# Design review: a minibinder against CoA-binding protein

Target, CoA-binding protein: MPFQNPTDAQIKALLHMTRTIAVVGLSDKPQRASYIVSQRLQTWGFDIIPITAKPQAQILGAVVYRQLSDVTTPIDCVDVFVRSEIVGDVVDQAIALGIKLIWLQKGIVDEAAALRAQAAGLCIVMDRCLMTEYQRLFPERML

Starting minibinder: GLPGETKAEMAQRLGRMINALYDRSFAAWEEANDRLNQIAVAKGDPFDDDSNDDDLEALLEEYLA

A model of the two together, with the target as the first chain:
């Protein structure tokens, strides 16, 4: 069966309950989409956990971890900004950790990985911007 | 880039331009980001941290003009 993104109602329900977002591939460069999106999510009250192999100790004021499994606090959502060749590994790690919402940002497509996440009972959004969808789905919260 | 501008200075300026575009028009920012992704995919390099700053600058100047 071909992959279909979740409905607006499904996404809204999960984002409503989301506090902590682990951002895989978060850049420390202010002009990169991963930085812009994460910074905006912080202004909206989300706790951002950067996940990157880059050597920085902190990005956006948050401690950097090298992989999802290094994070000892609960992760409500993983937001993914890595190239499609390594997305499958990231999705499989999120599945193994039971992260309930997996977000593959715009331009990131791996239908097989998305279907595995759905088969595991998790919600996965593919090829959409979390910042854009949050603003669209929660217009009453925009400041 | 601007004359005499370092890479770090350009990065900060481009970040400010993106935030300005976003604050003015969410739809315009979304369209610009889609166009940038299409250019990066065509070059085979959509997520290289060190690429596409010249393309990004040109797109932002187009939208903020």
């Amino acid at each position: 069966m071909p992959f279909q993104n979740p409905t607006d109602a499904q996404i809204k329900a999960l984002l409503h309950m989301t506090r902590t977002i682990a951002v895989v591939g978060l850049s420390d460069k202010p002009q990169r989409a991963s930085y812009i999106v994460s910074q905006r999510l912080q202004t909206w009250g989300f706790d951002i956990i950067p996940i990157t192999a880059k050597p920085q100790a902190q990005i956006l004021g948050a401690v950097v971890y090298r992989q999802l499994s290094d994070v000892t606090t609960p992760i409500d959502c993983v937001d993914v900004f890595v190239r499609s060749e390594i997305v499958g590994d990231v999705v499989d790690q999120a599945i193994a950790l039971g992260i309930k919402l997996i977000w593959l940002q715009k331009g990131i497509v791996d239908e097989a990985a998305a279907l595995r996440a759905q088969a595991a009972g998790l919600c996965i959004v593919m090829d959409r911007c979390l910042m854009t969808e949050y603003q669209r789905l929660f217009p009453e919260r925009m400041l | 880039g601007l004359p005499g501008e370092t890479k770090a200075e350009m990065a900060q300026r481009l970040g400010r331009m993106i935030n300005a575009l976003y604050d003015r028009s969410f739809a315009a920012w979304e369209e610009a980001n889609d166009r940038l992704n299409q250019i990066a995919v065509a070059k085979g390099d959509p997520f290289d941290d060190d690429s596409n700053d010249d393309d990004l600058e040109a797109l932002l100047e187009e939208y903020l003009a």

Nothing here was measured; every structure and every effect on binding is a computed prediction.

## 1. F26P

Introduced into the starting binder, F26P was a large improvement in predicted binding. In the binder's second helix, F26 had rested against target T132 and Q135. Proline only grazed them, while binder Y22 gained packing against both and binder Q12 reached target P30. Removing the bulky ring may have let the first helix settle closer. This design became the parent sequence.

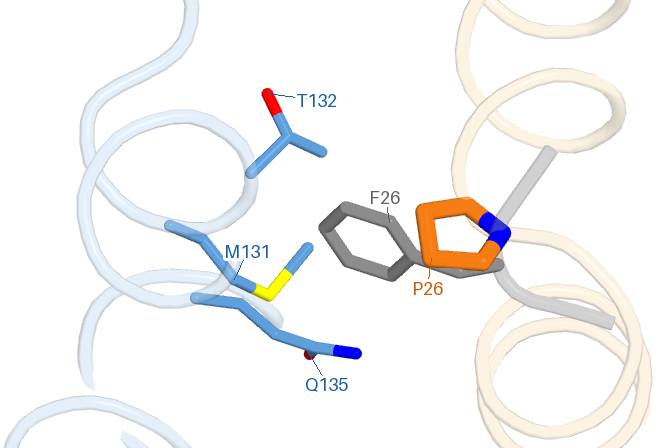
F26P beside target M131, T132 and Q135, with the old side chain gray, the new one orange and target residues blue. In every panel, a dashed line is a polar contact in that particular model; the discussion ignores those that don't recur across predictions.

## 2. P46D

Taken on its own, P46D appeared neutral for modelled binding. The loop proline had made no consistent contact, and aspartate only brushed target R83. Nearby, binder D48 took over the hydrogen bond to target S27 from binder D49, which also lost its salt bridge to target K54. The loop seemed to trade contacts without net benefit, and the substitution was not kept.

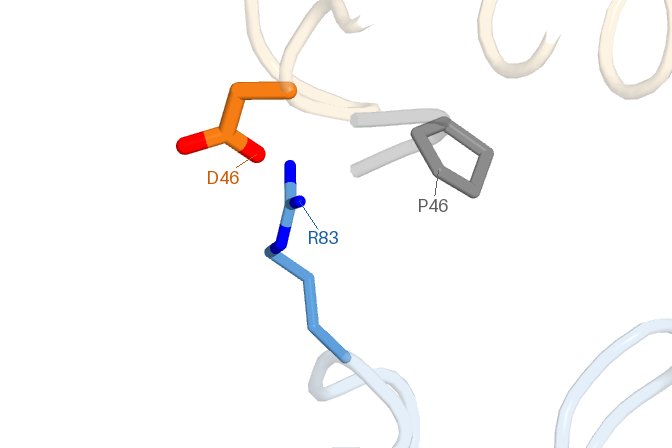
P46D near target R83, with the old binder laid onto the new pose.

## 3. E30D and D53P

With E30D and D53P, predicted target engagement fell below that of the parent sequence. In the second helix, the shorter D30 kept the salt bridge to target K106 but no longer reached target T132. In the third, proline gave up D53's hydrogen bond to target Q31 and salt bridge to target R32. Either loss could explain the decline, and neither substitution was kept.

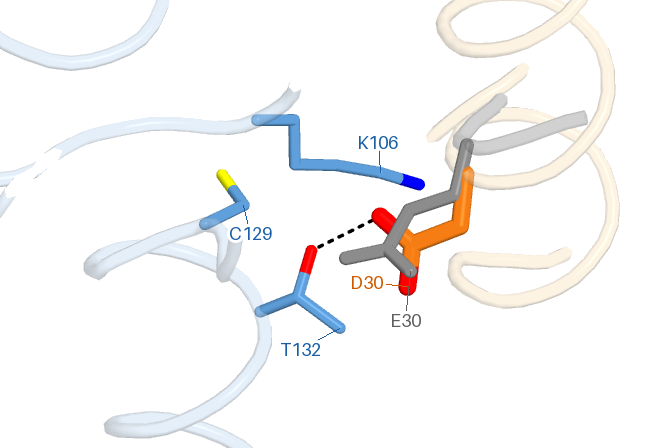
E30D with target K106, C129 and T132.

## 4. Q12I and L56F

Together, Q12I and L56F seemed to hurt predicted binding. In the first helix, isoleucine retained little of glutamine's contact with target P30. In the third, L56 had lain against target Q31, whereas phenylalanine leaned on target R32. The larger ring may have fitted this target loop poorly, but the substitutions were not separated, and both were dropped.

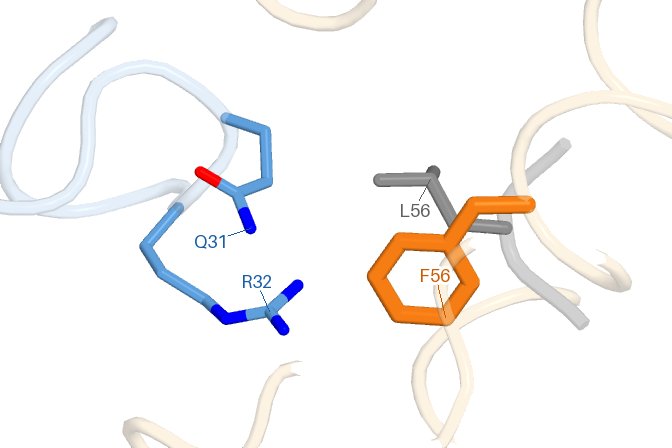
L56F beside target Q31 and R32.

## 5. F47L

Introduced into the parent sequence, F47L was a neutral change for computed binding. From the binder's loop, phenylalanine had covered target V82, R83 and I108, while leucine found no lasting contact. That this loss cost so little suggested the aromatic packing was dispensable. F47 was retained.

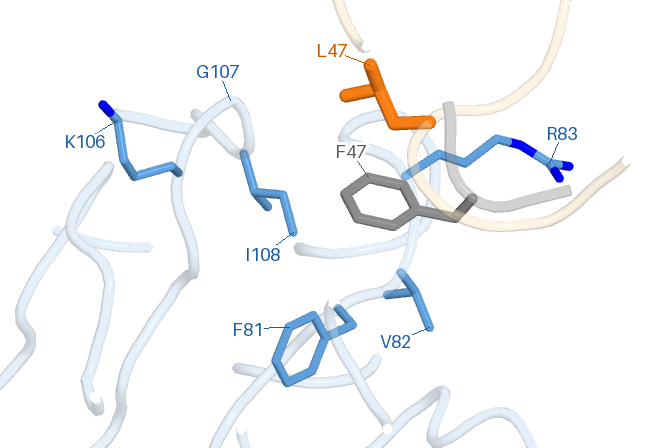
F47L among target F81, V82, R83, K106, G107 and I108.

## 6. D53T

On its own, D53T appeared to disfavor binding in the prediction. Aspartate had hydrogen-bonded to target Q31 and paired with the positive charge of target R32. Uncharged threonine only skimmed Q31, and binder D49 lost its backbone hydrogen bond with R32. As in design 3, removing this carboxylate accompanied a decline, suggesting that it anchored the third helix. D53 stayed.

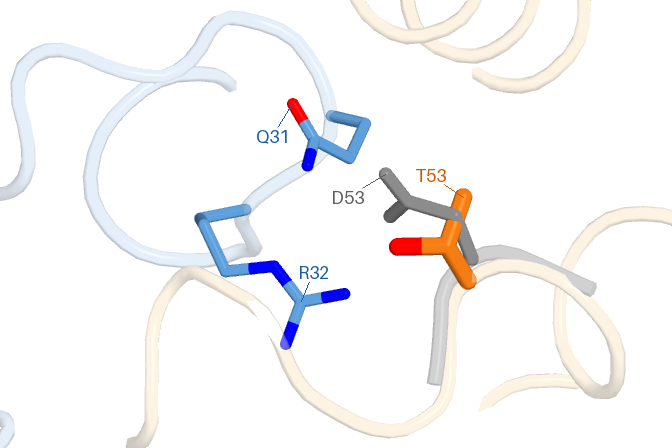
D53T with target Q31 and R32.

## 7. W29I and D49L

With W29I and D49L, predicted engagement was greatly reduced. W29, in the second helix, had packed against target M131 and T132. Loop residue D49 had formed hydrogen bonds with target S27 and R32 and a salt bridge with target K54. The new design could not be placed reliably on the target, so its contacts are unknown. Shrinking a broad hydrophobic side chain and removing a charge were both plausible causes, and the pair was dropped.

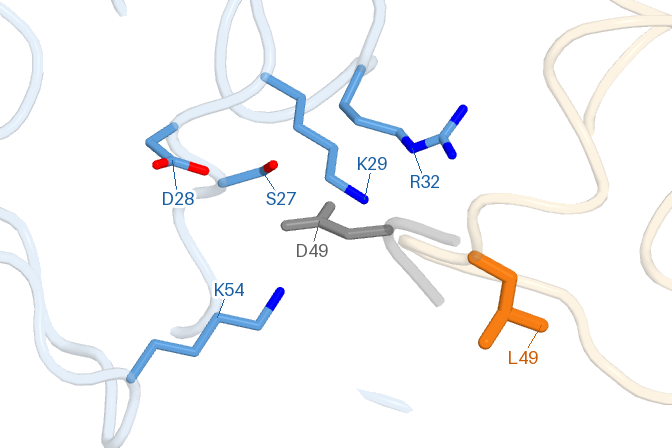
D49L with target S27, D28, K29, R32 and K54.

## 8. I18G and N52L

I18G with N52L seemed to help predicted binding. I18, in the first helix, had rested on target Q31 and I36, and glycine scarcely reached I36. In the third helix, leucine lost N52's faint contact with target R32. However, binder W29 gained packing against target A33 and I36, and binder D48 gained a backbone hydrogen bond with target K29. Less bulk at position 18 may have let the tryptophan seat better, although neither substitution was isolated. Both entered the parent sequence.

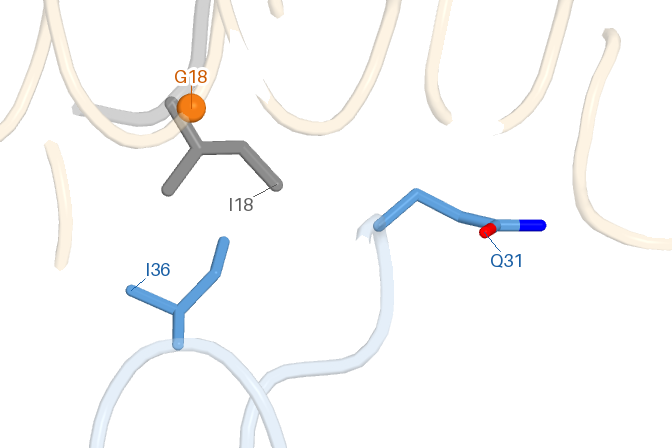
I18G beside target Q31 and I36.

## 9. Q12V and G15H

Introduced together into the first helix, Q12V and G15H were neutral for modelled binding. Valine lost glutamine's contact with target P30. Histidine, replacing a glycine that hardly met the target, lay against target P30 and Y35 and hydrogen-bonded to target Q39. The gain and loss may have cancelled, and neither substitution was carried forward.

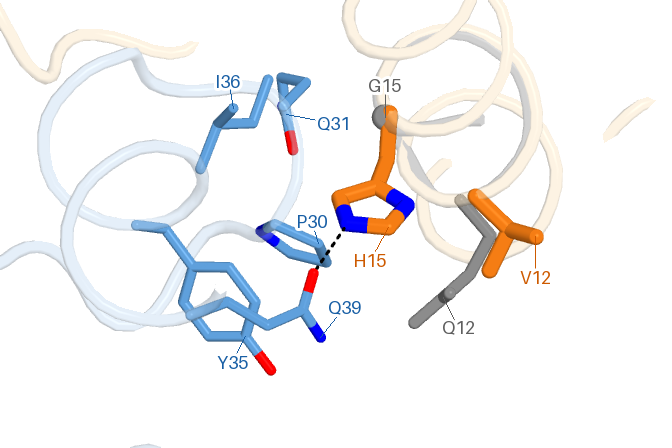
G15H and Q12V with target P30, Q31, Y35, I36 and Q39.

## 10. G15L and D48Y

Taken as a pair, G15L and D48Y appeared to disfavor predicted binding. Leucine turned glycine's marginal contacts with target P30 and I36 into packing. In the binder's loop, tyrosine still lay against target K54 but lacked D48's salt bridge to it and backbone hydrogen bond with target K29. Losing an acid beside these lysines may have outweighed the added packing. The parent sequence was unchanged.

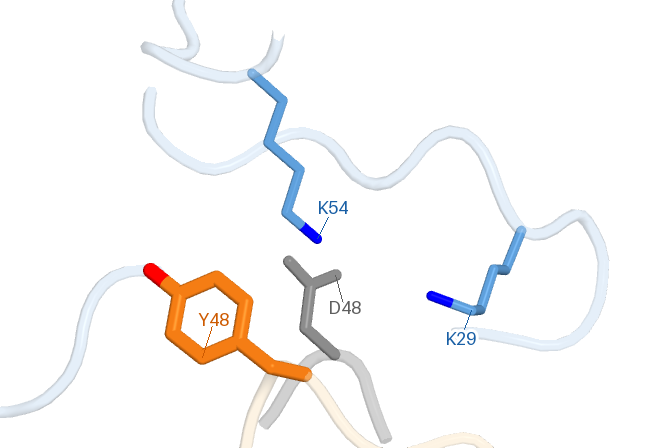
D48Y near target K29 and K54.

## 11. N19D and F47L

With N19D and F47L, computed engagement was comparable to that of the parent sequence. In the first helix, D19 replaced a hydrogen bond to target R40 with a salt bridge. L47 touched target V82 as well as R83, which phenylalanine had already contacted. Meanwhile, binder E30 and D34 lost their salt bridges to target K106, perhaps offsetting these gains. Neither substitution was kept.

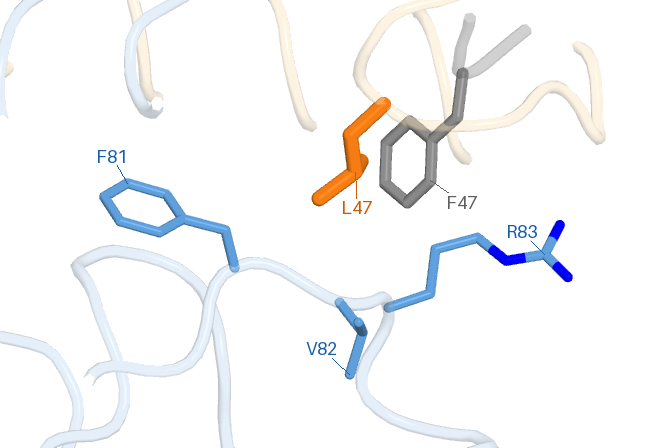
F47L beside target F81, V82 and R83.

## 12. D34V and P46D

D34V with P46D seemed to help binding in the prediction. In the second helix, valine exchanged a salt bridge with target K106 for packing against that residue, whose long aliphatic stem can suit a nonpolar neighbor. Where P46 had no stable contact, D46 formed a salt bridge with target K54. Binder E30, N33 and F47 also gained packing against target C129, A33 and V82, respectively. P46D had been neutral in design 2, but in a different parent sequence, so the credit stayed with the pair. Both were carried forward.

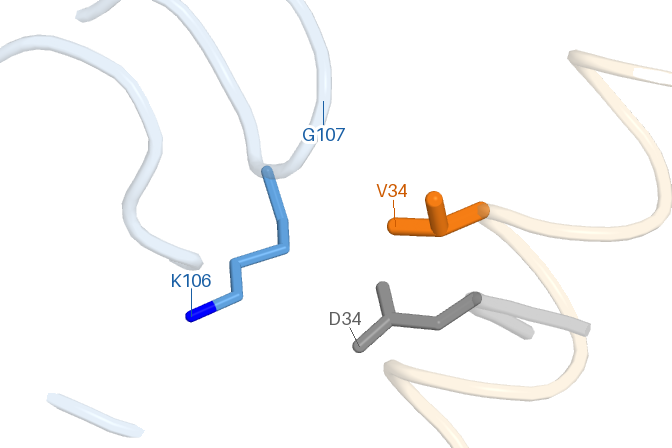
D34V with target K106 and G107.

## 13. G18Y and D48Q

Introduced into this binder, G18Y and D48Q were a large setback for predicted binding. D48 had formed salt bridges with target K29, R32 and K54. Neutral glutamine lost these, instead touching target S27 and hydrogen-bonding to the backbone of target G25. Tyrosine pressed on target I36, which glycine had only grazed, while binder W29 lost its contact there. Lost charge and renewed crowding were both plausible, consistent with designs 10 and 8, respectively. The pair was dropped.

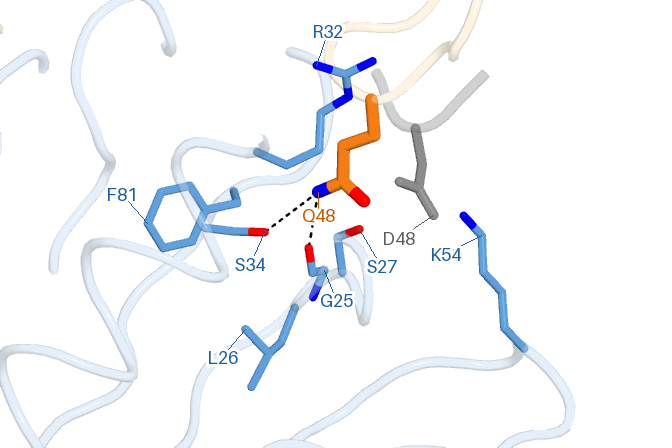
D48Q among target residues including G25, S27, R32 and K54.

## 14. D46E

Taken alone, D46E appeared neutral for computed binding. The longer acid switched its salt bridge from target K54 to target R83. Binder D48 lost its pairing with target K29 but also escaped the like charge of target D28. The loop seemed able to use either basic partner, and D46 was retained.

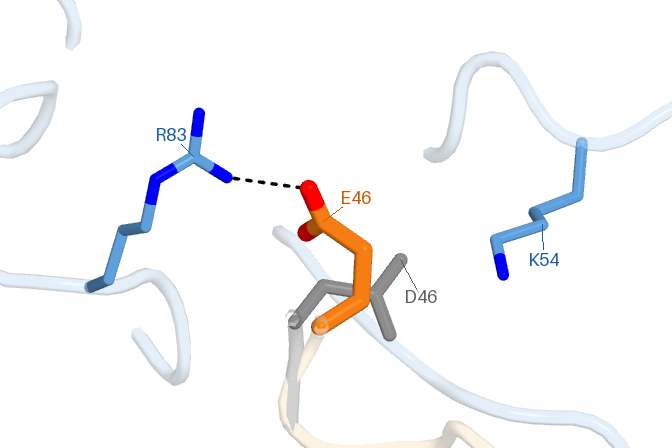
D46E with target K54 and R83.

## 15. L56T

L56T left predicted engagement comparable to that of the parent sequence. Leucine had packed against target Q31, whereas the smaller, polar threonine made only glancing contact with target R32. This third-helix packing therefore seemed to contribute little. The substitution was not kept.

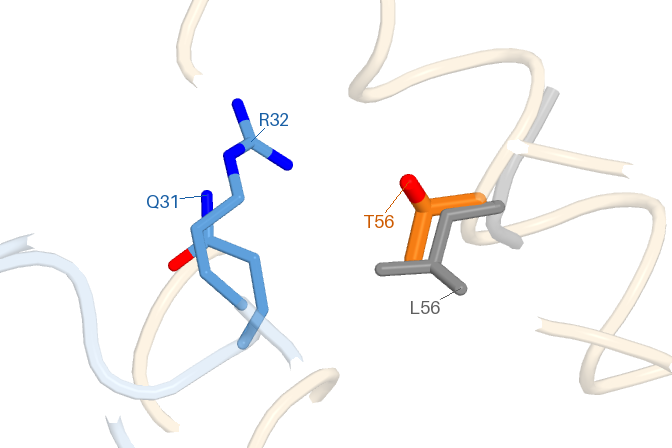
L56T beside target Q31 and R32.

## 16. Q12A

Q12A seemed not to matter for modelled binding. Alanine kept only a trace of glutamine's contact with target P30, much as isoleucine had in design 4. That made L56F the likelier cause of the earlier decline, although the parent sequences differed. Q12 stayed.

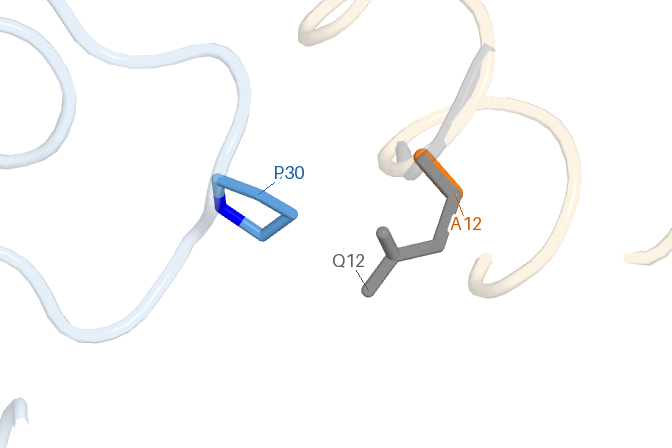
Q12A near target P30.

## The final design and what the predictions favor

Design 12 was the best overall. It carried I18G, F26P, D34V, P46D and N52L, had a confidently modelled interface, and was predicted to bind far better than the starting sequence.

Final minibinder: GLPGETKAEMAQRLGRMGNALYDRSPAAWEEANVRLNQIAVAKGDDFDDDSLDDDLEALLEEYLA

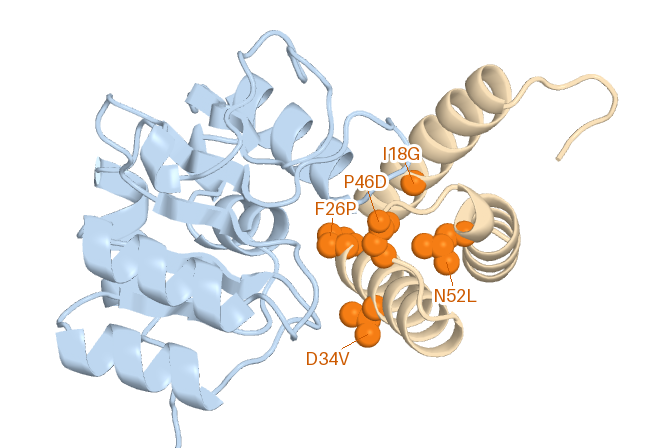
The whole final complex, with the target pale blue, the binder pale orange and side chains that differ from the start as orange spheres.

The predictions favor acidic side chains facing the target's basic K29, R32 and K54. Binder D53 had the most direct support, since replacing it alone lowered predicted binding. Designs replacing D48 or D49 also declined, though always alongside another substitution. Binder position 46 accepted either acid.

Against the target's helices, the favored designs placed binder W29 on target A33, I36, V37 and M131, and binder Y22 on target R40, M131, T132 and Q135, with binder N19 and D23 as polar partners for target R40. These aromatics appeared to need room: proline was strongly preferred to phenylalanine at binder position 26, and glycine at 18 was part of an improving pair, as was valine at 34. Binder positions 12, 47 and 56 tolerated smaller side chains.

The predictions argue against removing the charge at binder position 53. Less directly, they argue against neutralizing 48 or 49, shrinking W29, or placing a large aromatic ring at 18 or 56.